# Study Problems: Antibody Swaps Against a Putative Sigma 54 Modulation Protein

The target is the putative sigma 54 modulation protein/ribosomal protein S30EA from Alphaproteobacteria; the sequence shown may be one domain of it.

Target sequence: MELKLEGRQMDIGNELRDRITTRLQTLDQRFGPITHARVSIERKSHNNEQRAEVKTVINVPGNTISSTKEAATVIPAVNEALDTLTMELQTWAEKNKKSHTRP

Starting design, an antibody Fv with each chain numbered sequentially from 1: VH: QVQLVQSGAEVKKPGASVKVSCKASGYTFKYFRINWVRQATGQGLEWMGGMLPIFGSTGYAQKFQGRVTMTTNTAISTAYMELSSLRSEDTAVYYCVRVVRIYDGGYDSPALDPWGQGTLVTVSS VL: QSVLTQPPSASGTPGQRVTISCSGSSSIIGANDVSWYQQLPGTAPKLLIYSDNNRPSGVPDRFSGSKSGTSASLAIGGLQSEDEADYYCAALAGPDTVEQVFGGGTRLTVL

Co-folded model of the target and the binder:
């Protein structure tokens, strides 16, 4: 899996790198193969409120799956984006009648 | 079987450097942080730092900042810890350990598993 | 200096239940999950408990973990002679870091 993490208006720290990497590796093992994954994290300010937006884009054979989530802070936005991606991957795998033994 | 196998014991003089290797097998090396933890004889465990191979991102304990370098060679699934300007108080067993995040309901918490067998580094004049 | 405080020693007789405490701040124990490690004499540490109270595969169910407030506890029921070891608690130093902190360790003697 080719993995790219990008931050806009922020640096991505070690804890976020570990969190995203291990979570995507788990998805690749369970529902893969995932050939490419990109996660973009952006801090936003709107009316003096801080927001975090997380976009995920992953490539699987014959398809591209994406998720965009916002929250007040970065970690909740990351978790929600990855949870949504998990559900979409599971739905894609069921549609394609893929059989996976869970780890 | 997930395993971490470390290089052999070393004897060093004060002021020298040591580089300990840690070869991983049984998992996809680049996705998991490797921590380095040391233990002086009869003492507790001390976190030195860690490195996430896929991005080359490091975090060092403040005590070792400027003396420690953690690197990897992903082609051979091997992590390295180099400690410079050695002192007698650096005499310890040095462990590498994998950081895992065990998912059990959509939430993760880091744990240290497995540990390497340890590498004794002795610093004496 | 250990940020997590453990008693330096504990003891019990075979068949008894022993508990080992691990105390920290609200920013460490209160905010982060606790893991526990067993170190048998002359060996590397081994993961015993993760996420406060979960056992990895292969760890006997007589080992249990709990956490309340700023204190975590390891309990060993049905104590056996092979449980004689050093035990360490561990947690991340804060919510947004990969820095690991360990307790000072507890030497368990089986009498």
């Amino acid at each position: 899996m080719e993995l790219k993490l990008e931050g806009r208006q922020m640096d991505i720290g070690n804890e976020l790198r570990d969190r995203i990497t291990t979570r995507l590796q788990t998805l690749d093992q369970r529902f893969g193969p995932i050939t490419h994954a990109r996660v973009s994290i952006e801090r936003k300010s709107h009316n003096n409120e801080q927001r975090a937006e997380v976009k995920t884009v992953i490539n699987v054979p014959g398809n591209t799956i994406s998720s965009t989530k916002e929250a007040a802070t970065v970690i909740p936005a990351v978790n929600e984006a990855l949870d949504t991606l998990t559900m979409e991957l599971q739905t894609w795998a069921e549609k394609n009648k893929k059989s996976h033994t869970r780890p | 079987q997930v395993q971490l196998v470390q290089s052999g014991a070393e004897v060093k003089k004060p002021g020298a450097s040591v580089k300990v290797s840690c070869k991983a097998s049984g998992y996809t090396f680049k996705y998991f942080r490797i921590n380095w933890v040391r233990q002086a004889t009869g003492q507790g465990l001390e976190w030195m730092g860690g490195m996430l191979p896929i991005f080359g991102s490091t975090g060092y304990a403040q005590k070792f900042q400027g003396r420690v370098t953690m690197t990897t060679n992903t082609a051979i699934s091997t992590a390295y810890m180099e400690l410079s300007s050695l002192r007698s108080e650096d005499t310890a067993v040095y462990y590498c350990v994998r950081v895992v995040r065990i998912y059990d309901g959509g939430y993760d918490s880091p744990a240290l598993d497995p540990w390497g067998q340890g590498t004794l580094v002795t610093v004496s004049s | 200096q250990s940020v997590l405080t453990q008693p330096p020693s504990a003891s019990g007789t075979p068949g008894q239940r022993v508990t080992i405490s691990c105390s920290g701040s609200s920013s460490i124990i209160g905010a982060n999950d606790v893991s526990w490690y067993q170190q048998l004499p002359g060996t590397a540490p081994k993961l015993l408990i993760y996420s406060d109270n979960n056992r990895p595969s292969g760890v006997p169910d007589r080992f249990s973990g709990s956490k309340s407030g700023t204190s975590a506890s390891l309990a060993i029921g049905g104590l056996q002679s092979e449980d004689e070891a050093d035990y360490y608690c561990a947690a991340l130093a804060g919510p947004d870091t990969v820095e690991q902190v360990f307790g000072g360790g507890t030497r368990l003697t089986v009498l």

Every structure here, and every gain, loss or tie in binding, is a computed estimate and not a laboratory measurement.

1. Problem: Would the mutant with heavy-chain L52→M (CDR-H2), light-chain D96→S and light-chain V98→P (both CDR-L3) bind the target less well than the working design, here the starting design? Solution: Yes, it is predicted to bind less well, so the start stays in place. Heavy-chain L52 packs against the target's R17 and D18; M52 keeps D18 but trades R17 for T21. Light-chain V98 packs on N14 and E15, and P98 keeps only N14. Light-chain D96, lightly in contact with E15 and I75, becomes a serine that grazes E15 alone. The thinner light-chain contact may contribute, but three swaps arrive together and none can be singled out.

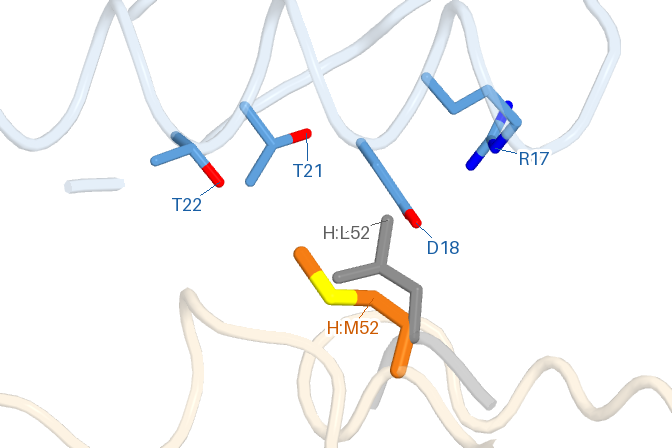
Close-up of heavy-chain L52→M near the target's R17, D18, T21 and T22, with the old side chain gray, the new one orange and target residues blue. Each close-up shows one of several predicted models, with close polar atoms joined by dashes; a bond that most other predictions lack is treated as absent in the text.

2. Problem: Does heavy-chain S57→G, in CDR-H2, do anything to binding at all? Solution: Yes, it is predicted to weaken it greatly, and the working design is unchanged. S57 makes only light contact with the target's N14 and R17, so little direct contact is at stake. The mutant has no reliable modelled pose, which leaves its own contacts unknown. Glycine has no side chain and makes a backbone more flexible, so a looser loop is a possible cause.

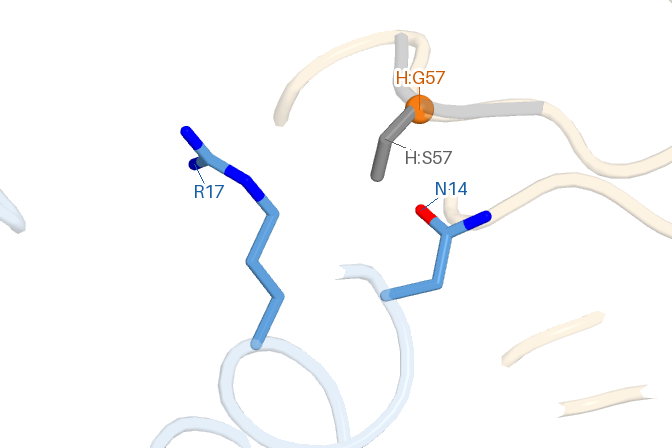
Close-up of heavy-chain S57→G laid onto the earlier design's pose, with the target's N14 and R17.

3. Problem: Please say where the mutant with heavy-chain R33→K (CDR-H1), heavy-chain D108→L (CDR-H3) and light-chain D96→N (CDR-L3) stands relative to the working design in binding the target. Solution: Far behind it, by prediction, so nothing is carried forward. In the working design, heavy-chain R33 packs on the target's N14 and D18 and forms a salt bridge with D18, while heavy-chain D108 forms one with R19. Light-chain D96 touches E15 and I75 only lightly. K33 keeps its positive charge, but L108 cannot pair with R19, and that lost charge is a plausible part of the damage. The mutant's pose is too uncertain to show more, and the swaps are not separated.

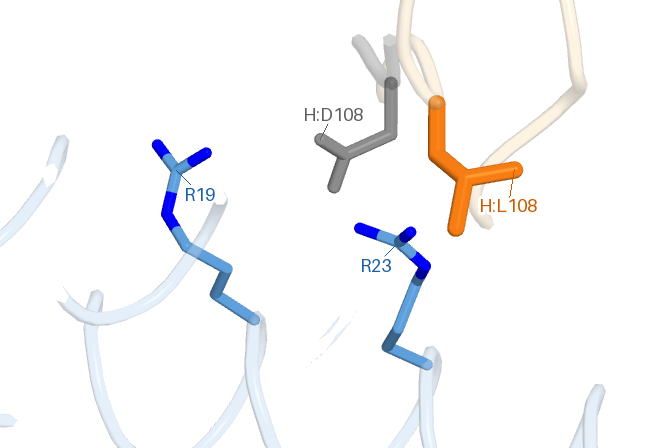
Close-up of heavy-chain D108→L laid onto the earlier design's pose, with the target's R19 and R23.

4. Problem: I'm tempted to drop the mutant with heavy-chain T28→V (CDR-H1), L52→E and S57→D (both CDR-H2) from the panel. Would that mean missing a better binder? Solution: No, drop it; predicted binding falls sharply and the working design stands. T28 has no steady contact with the target. L52 packs on R17 and D18, and S57 lightly touches N14 and R17. E52 puts a negative charge where a greasy side chain sat beside the target's acidic D18, which may be unfavorable. With no dependable pose and three swaps at once, that remains a guess.

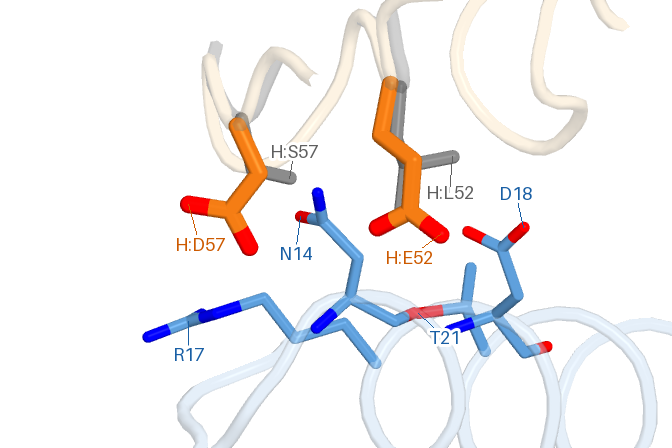
Close-up of heavy-chain L52→E and S57→D laid onto the earlier design's pose, with the target's N14, R17, D18 and T21.

5. Problem: Would the heavy-chain S57→A mutant, changed in CDR-H2, bind the target less well than the working design? Solution: No, it is predicted to bind about as well, and the working design is kept. A57 makes the same light contact with the target's N14 and R17 that S57 does. Alanine lacks serine's hydroxyl, so that polar group seems dispensable here. Set beside the large predicted loss for S57→G, this suggests that a small side chain is enough at the position, but having none is not.

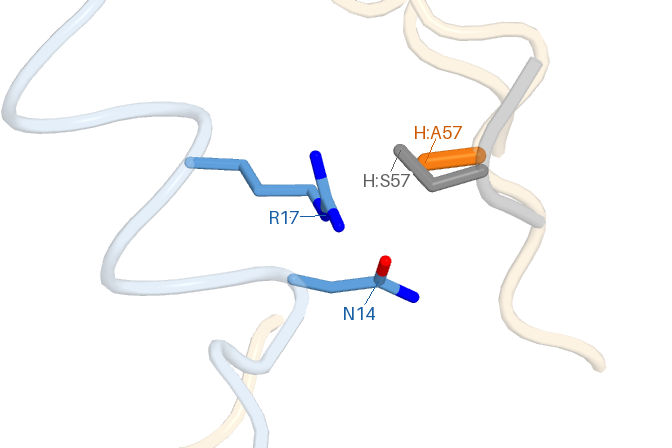
Close-up of heavy-chain S57→A beside the target's N14 and R17.

6. Problem: Does combining heavy-chain K30→R (CDR-H1), heavy-chain R101→K (CDR-H3) and light-chain T97→R (CDR-L3) do anything to binding at all? Solution: Yes, it is predicted to weaken it, so the working design does not move. Heavy-chain R101 forms a salt bridge with the target's E15 and packs on R19 and T22, despite R19's like charge. K101 bridges D18 instead and gives up those contacts. R30 still only grazes M1, as K30 does, while light-chain R97 now packs on E15, which T97 merely brushes. Losing the arginine's broader set of contacts may outweigh the gain, though the three swaps are not tested apart.

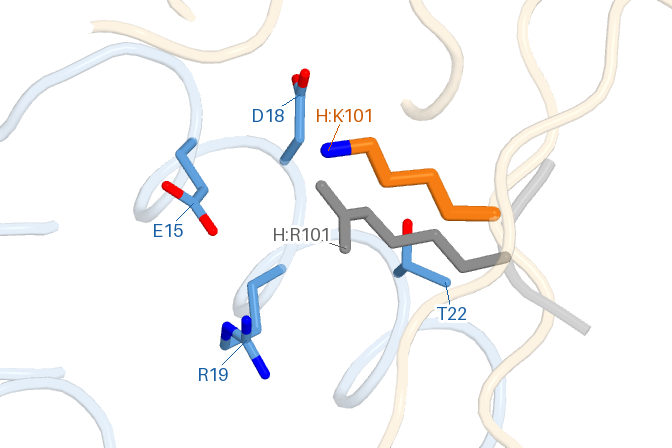
Close-up of heavy-chain R101→K, with the target's E15, D18, R19 and T22.

7. Problem: Please say where the mutant with heavy-chain L52→M (CDR-H2), heavy-chain R101→G (CDR-H3) and light-chain D96→E (CDR-L3) stands relative to the working design in binding the target. Solution: Far behind, by prediction; the working design remains. L52 packs on the target's R17 and D18, R101 bridges E15 and packs on R19 and T22, and light-chain D96 lightly meets E15 and I75. G101 has no side chain to replace arginine's charge or bulk, a likely contributor. No trustworthy pose emerges, however, and the other two swaps may share the blame.

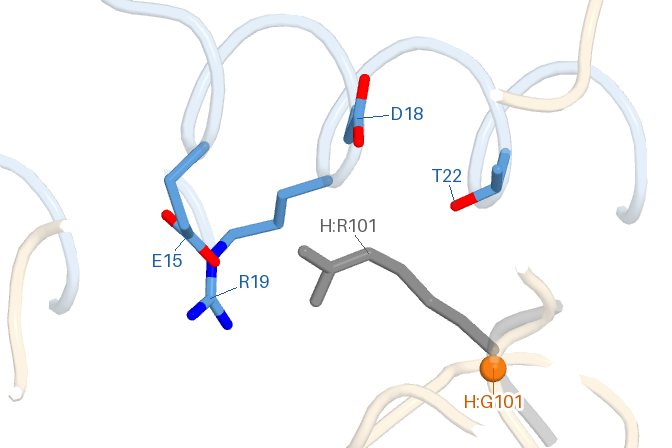
Close-up of heavy-chain R101→G laid onto the earlier design's pose, with the target's E15, D18, R19 and T22.

8. Problem: I'm tempted to drop light-chain V98→T, in CDR-L3, from the panel. Would that mean missing a better binder? Solution: Yes, keep it; it is predicted to bind better, and it becomes the working design. T98 packs on the target's N14 and E15 exactly as V98 does, so the listed contacts do not explain the gain. Threonine is close to valine in size but more polar, which may suit these two polar neighbors better. As the only swap made, it earns the predicted improvement alone.

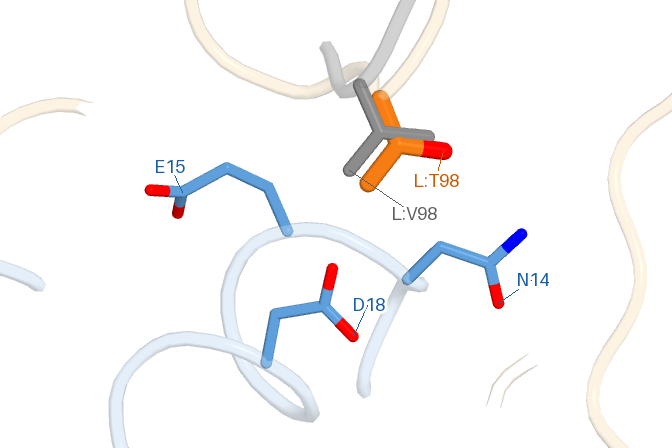
Close-up of light-chain V98→T, with the target's N14, E15 and D18.

9. Problem: Would the mutant with heavy-chain F55→Y (CDR-H2), R101→K and Y103→M (both CDR-H3) bind the target less well than the working design, which now carries light-chain T98? Solution: Yes, far less well by prediction, and T98's design stays in place. F55 packs on the target's L3, L5 and R17. R101 bridges E15 and packs on D18, R19 and T22. Y103 packs on T22 and R23, with hydrogen bonds to T22 and to R23's backbone. M103 has neither a ring nor a hydroxyl to preserve that pattern, which may matter. The mutant's own pose is unreliable, so the loss cannot be divided among the swaps.

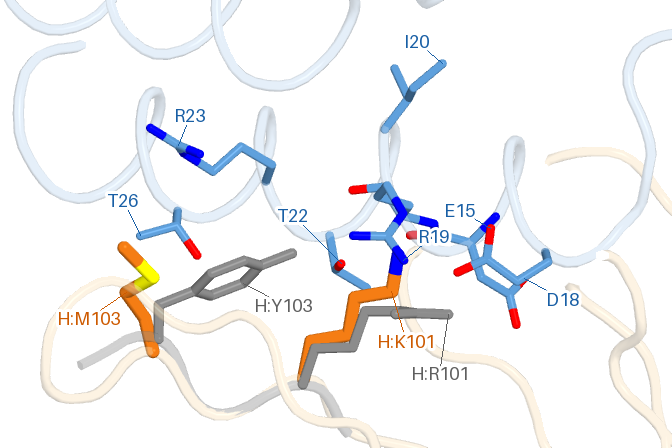
Close-up of heavy-chain R101→K and Y103→M laid onto the earlier design's pose, with the target's E15, D18, R19, I20, T22, R23 and T26.

10. Problem: Does heavy-chain F55→L, in CDR-H2, do anything to binding at all? Solution: Yes, it is predicted to weaken it, so F55 is retained. L55 still packs on the target's L3, L5 and R17. Elsewhere, heavy-chain Y31 even gains a hydrogen bond to D28, and L52 gains packing on T21. The contacts therefore do not account for the drop. Leucine is greasy but smaller and not aromatic, so the lost ring is a reasonable suspect.

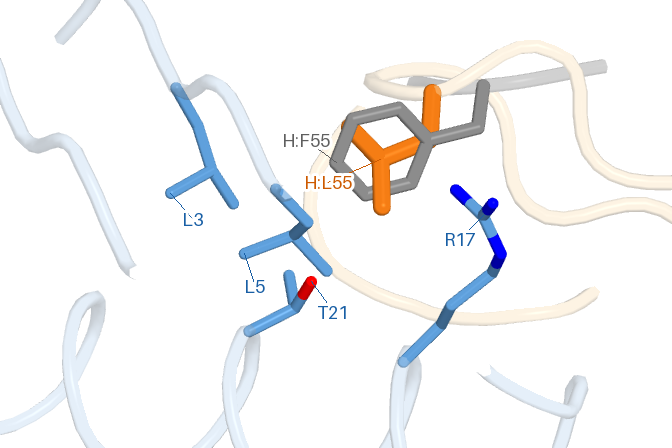
Close-up of heavy-chain F55→L, with the target's L3, L5, R17 and T21.

11. Problem: Please say where the heavy-chain Y103→F mutant, changed in CDR-H3, stands relative to the working design in binding the target. Solution: About level with it, by prediction, so the working design is left as it is. Y103 packs on the target's T22 and R23 and hydrogen-bonds to T22 and to the backbone of R23. F103 loses both hydrogen bonds, keeps the packing and adds T26. The aromatic ring may therefore count for more here than the hydroxyl.

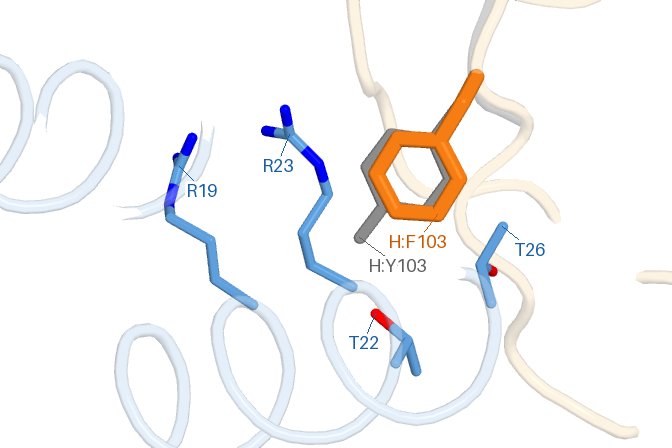
Close-up of heavy-chain Y103→F, with the target's R19, T22, R23 and T26.

12. Problem: I'm tempted to drop the mutant with heavy-chain Y31→R (CDR-H1), F55→W (CDR-H2) and Y103→M (CDR-H3) from the panel. Would that mean missing a better binder? Solution: No, drop it; predicted binding declines steeply, and the working design holds. Y31 packs on the target's M1, T21 and Q25 and hydrogen-bonds to M1's backbone; R31 keeps only Q25. W55 holds L3 and R17 and gains a hydrogen bond to T21, but loses L5. M103 has no steady contact in place of Y103's. Light-chain D96 picks up new contacts with G13 and the backbone of L16, yet they do not rescue the mutant. Losing two aromatic side chains may hurt, though the swaps are not isolated.

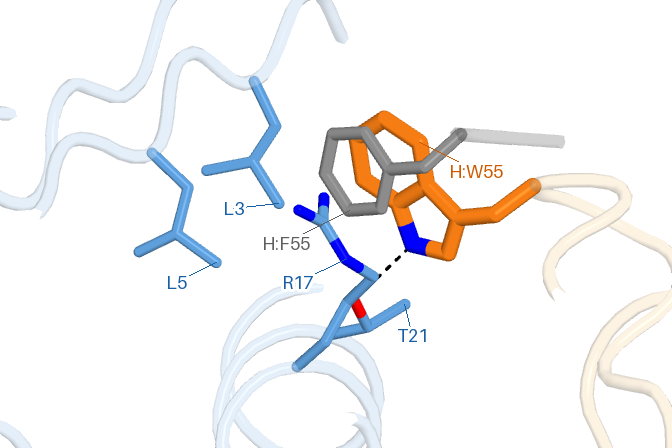
Close-up of heavy-chain F55→W, with the target's L3, L5, R17 and T21.

13. Problem: Would the heavy-chain D108→Y mutant, changed in CDR-H3, bind the target less well than the working design? Solution: Yes, far less well by prediction, and D108 stays. The aspartate forms a salt bridge with the target's R19. Tyrosine is bulkier and carries no negative charge to pair with that arginine, which probably explains much of the loss. The mutant's pose is not dependable enough to show what Y108 does instead, but here the swap stands alone.

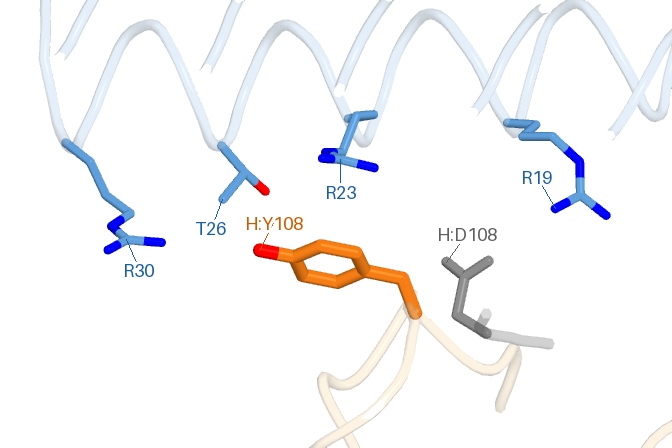
Close-up of heavy-chain D108→Y laid onto the earlier design's pose, with the target's R19, R23, T26 and R30.

14. Problem: Does combining heavy-chain P110→F and A111→L (both CDR-H3) with light-chain A93→G (CDR-L3) do anything to binding at all? Solution: Yes, it is predicted to strengthen it, and all three swaps pass into the working design. None of these positions steadily touches the target, before or after. Elsewhere, heavy-chain K30 gains a hydrogen bond to the backbone of M1 and light-chain D96 packs on I75, while heavy-chain F32 loses packing on Q25, and R33 and R101 lose packing on D18. This mixed exchange does not explain the gain, and the credit belongs to the trio as a whole.

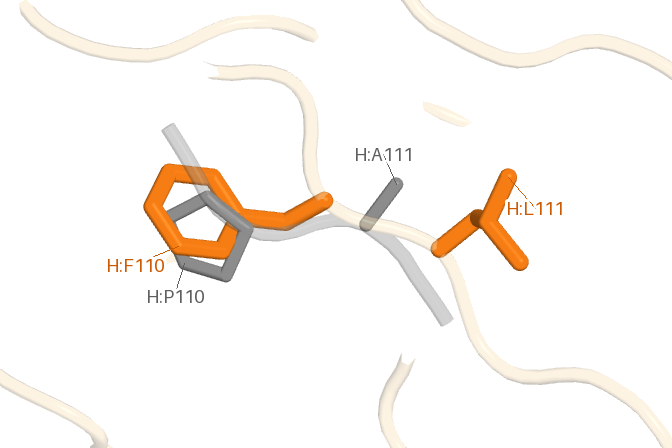
Close-up of heavy-chain P110→F and A111→L, with no target residue close enough to be drawn.

15. Problem: Please say where the mutant with heavy-chain Y31→Q, F32→T (both CDR-H1) and Y103→W (CDR-H3) stands relative to the working design in binding the target. Solution: Far behind, by prediction, so the working design is unchanged. Q31 packs on the target's Q25 and makes a backbone hydrogen bond to it, but loses Y31's contacts with M1 and T21. T32 grazes Q25 as F32 does, and W103 still packs on R23 as Y103 does. The whole pose shifts, and D108's salt bridge with R19 disappears. That lost charge pairing may be costly, but no single swap can be held responsible.

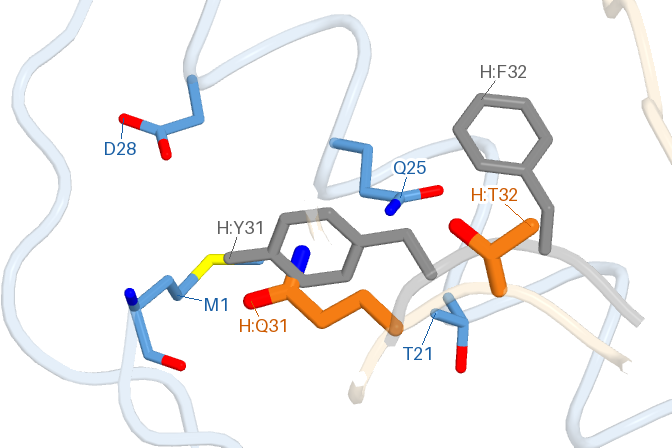
Close-up of heavy-chain Y31→Q and F32→T, with the target's M1, T21, Q25 and D28.

16. Problem: I'm tempted to drop the mutant with heavy-chain R101→Y and L111→F (both CDR-H3) and light-chain T97→D (CDR-L3) from the panel. Would that mean missing a better binder? Solution: No, drop it; binding is predicted to fall a long way, and the working design stays. Y101 packs on the target's R19, T22 and R23 but cannot replace R101's salt bridge with E15. Light-chain D97 brings a negative charge close to that same acidic E15. Both changes make the charge match worse, a likely part of the loss. F111, like L111, has no steady contact with the target, and the three effects remain tangled.

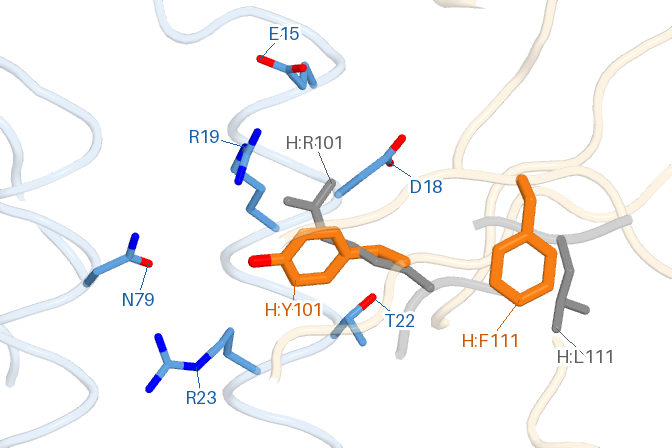
Close-up of heavy-chain R101→Y and L111→F, with the target's E15, D18, R19, T22, R23 and N79.

17. Problem: Would the heavy-chain R101→P mutant, changed in CDR-H3, bind the target less well than the working design? Solution: Yes, it is predicted to bind less well, so R101 remains. P101 packs on the target's D18, R19 and T22, and heavy-chain F32 and R33 gain some packing of their own. But proline has no charge, so the salt bridge with E15 is gone, which is the likeliest reason for the drop. Light-chain T98 also loses its packing on E15. No other swap clouds this comparison.

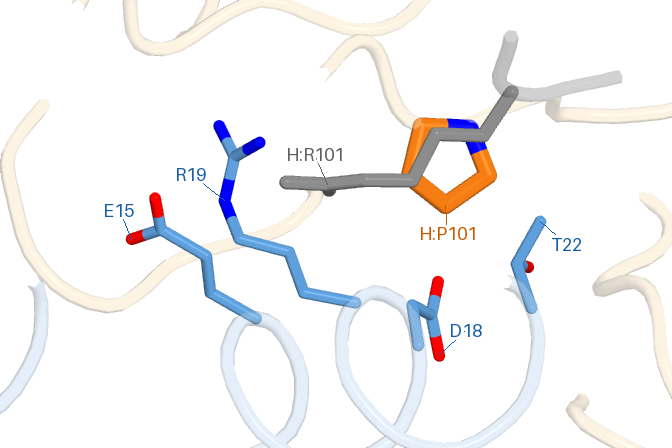
Close-up of heavy-chain R101→P, with the target's E15, D18, R19 and T22.

18. Problem: Does combining heavy-chain I54→V (CDR-H2), heavy-chain R101→Y (CDR-H3) and light-chain T97→D (CDR-L3) do anything to binding at all? Solution: Yes, it is predicted to weaken it severely, and the working design is kept. V54 still packs on the target's L3, as I54 does. Y101 packs on R19, T22 and R23 and hydrogen-bonds to R19, but the salt bridge with E15 is lost, and light-chain D97 sits near E15 with the same charge. Poorer charge matching around E15 is again a fair inference, though not an isolated one.

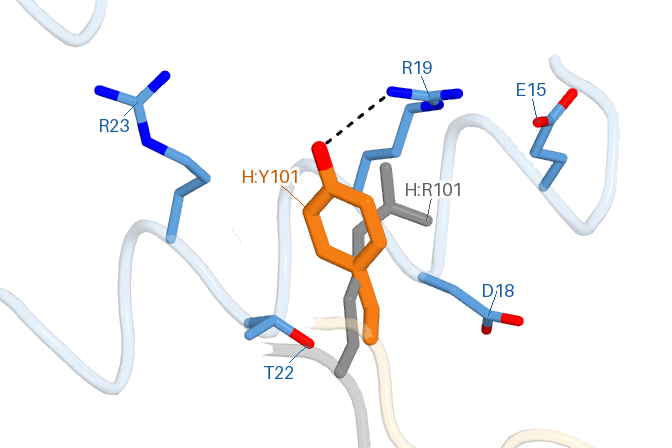
Close-up of heavy-chain R101→Y, with the target's E15, D18, R19, T22 and R23.

The best design overall is the mutant from problem 14, which carries light-chain V98→T and A93→G with heavy-chain P110→F and A111→L. It is predicted to bind far better than the start.

Final design: VH: QVQLVQSGAEVKKPGASVKVSCKASGYTFKYFRINWVRQATGQGLEWMGGMLPIFGSTGYAQKFQGRVTMTTNTAISTAYMELSSLRSEDTAVYYCVRVVRIYDGGYDSFLLDPWGQGTLVTVSS VL: QSVLTQPPSASGTPGQRVTISCSGSSSIIGANDVSWYQQLPGTAPKLLIYSDNNRPSGVPDRFSGSKSGTSASLAIGGLQSEDEADYYCAALGGPDTTEQVFGGGTRLTVL

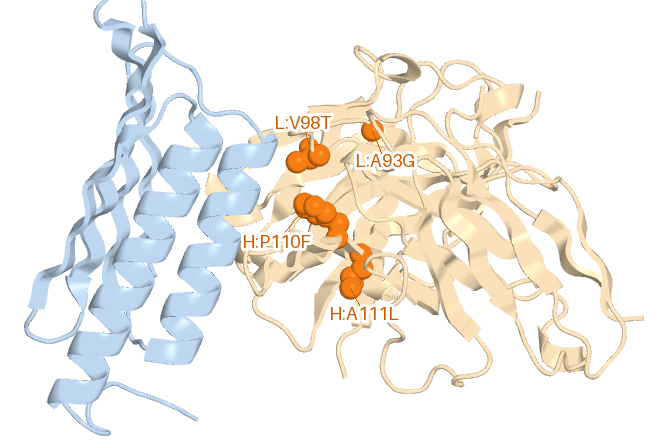
The whole final complex, with the target pale blue, the binder pale orange and the side chains that differ from the start shown as orange spheres.

What this target wants from a binder

The predictions favor a heavy chain whose charges match the target's. At 108 they favor an acid facing R19: D108→Y alone is predicted to be very costly. At 101 they favor arginine, which reaches E15; proline alone is worse, and lysine, glycine and tyrosine appear only in losing combinations. Heavy-chain R33, paired with D18, looks worth keeping, but its one swap is never tested alone.

Aromatic side chains also matter. Phenylalanine is favored at heavy-chain 55, against L3, L5 and R17, since leucine alone is worse. At 103 tyrosine and phenylalanine are about equal, while methionine and tryptophan are seen only in losing groups. Y31, which meets M1, T21 and Q25, is best left alone on similarly mixed evidence, as is greasy L52 beside R17 and D18.

Heavy-chain 57 tolerates serine or alanine, but glycine is best avoided. On the light chain, threonine at 98 is favored beside N14 and E15, and an acid at 97, near E15, is a doubtful choice. Finally, the gain from F110, L111 and light-chain G93 suggests that positions away from the target can matter too, though which of the three helps is unknown.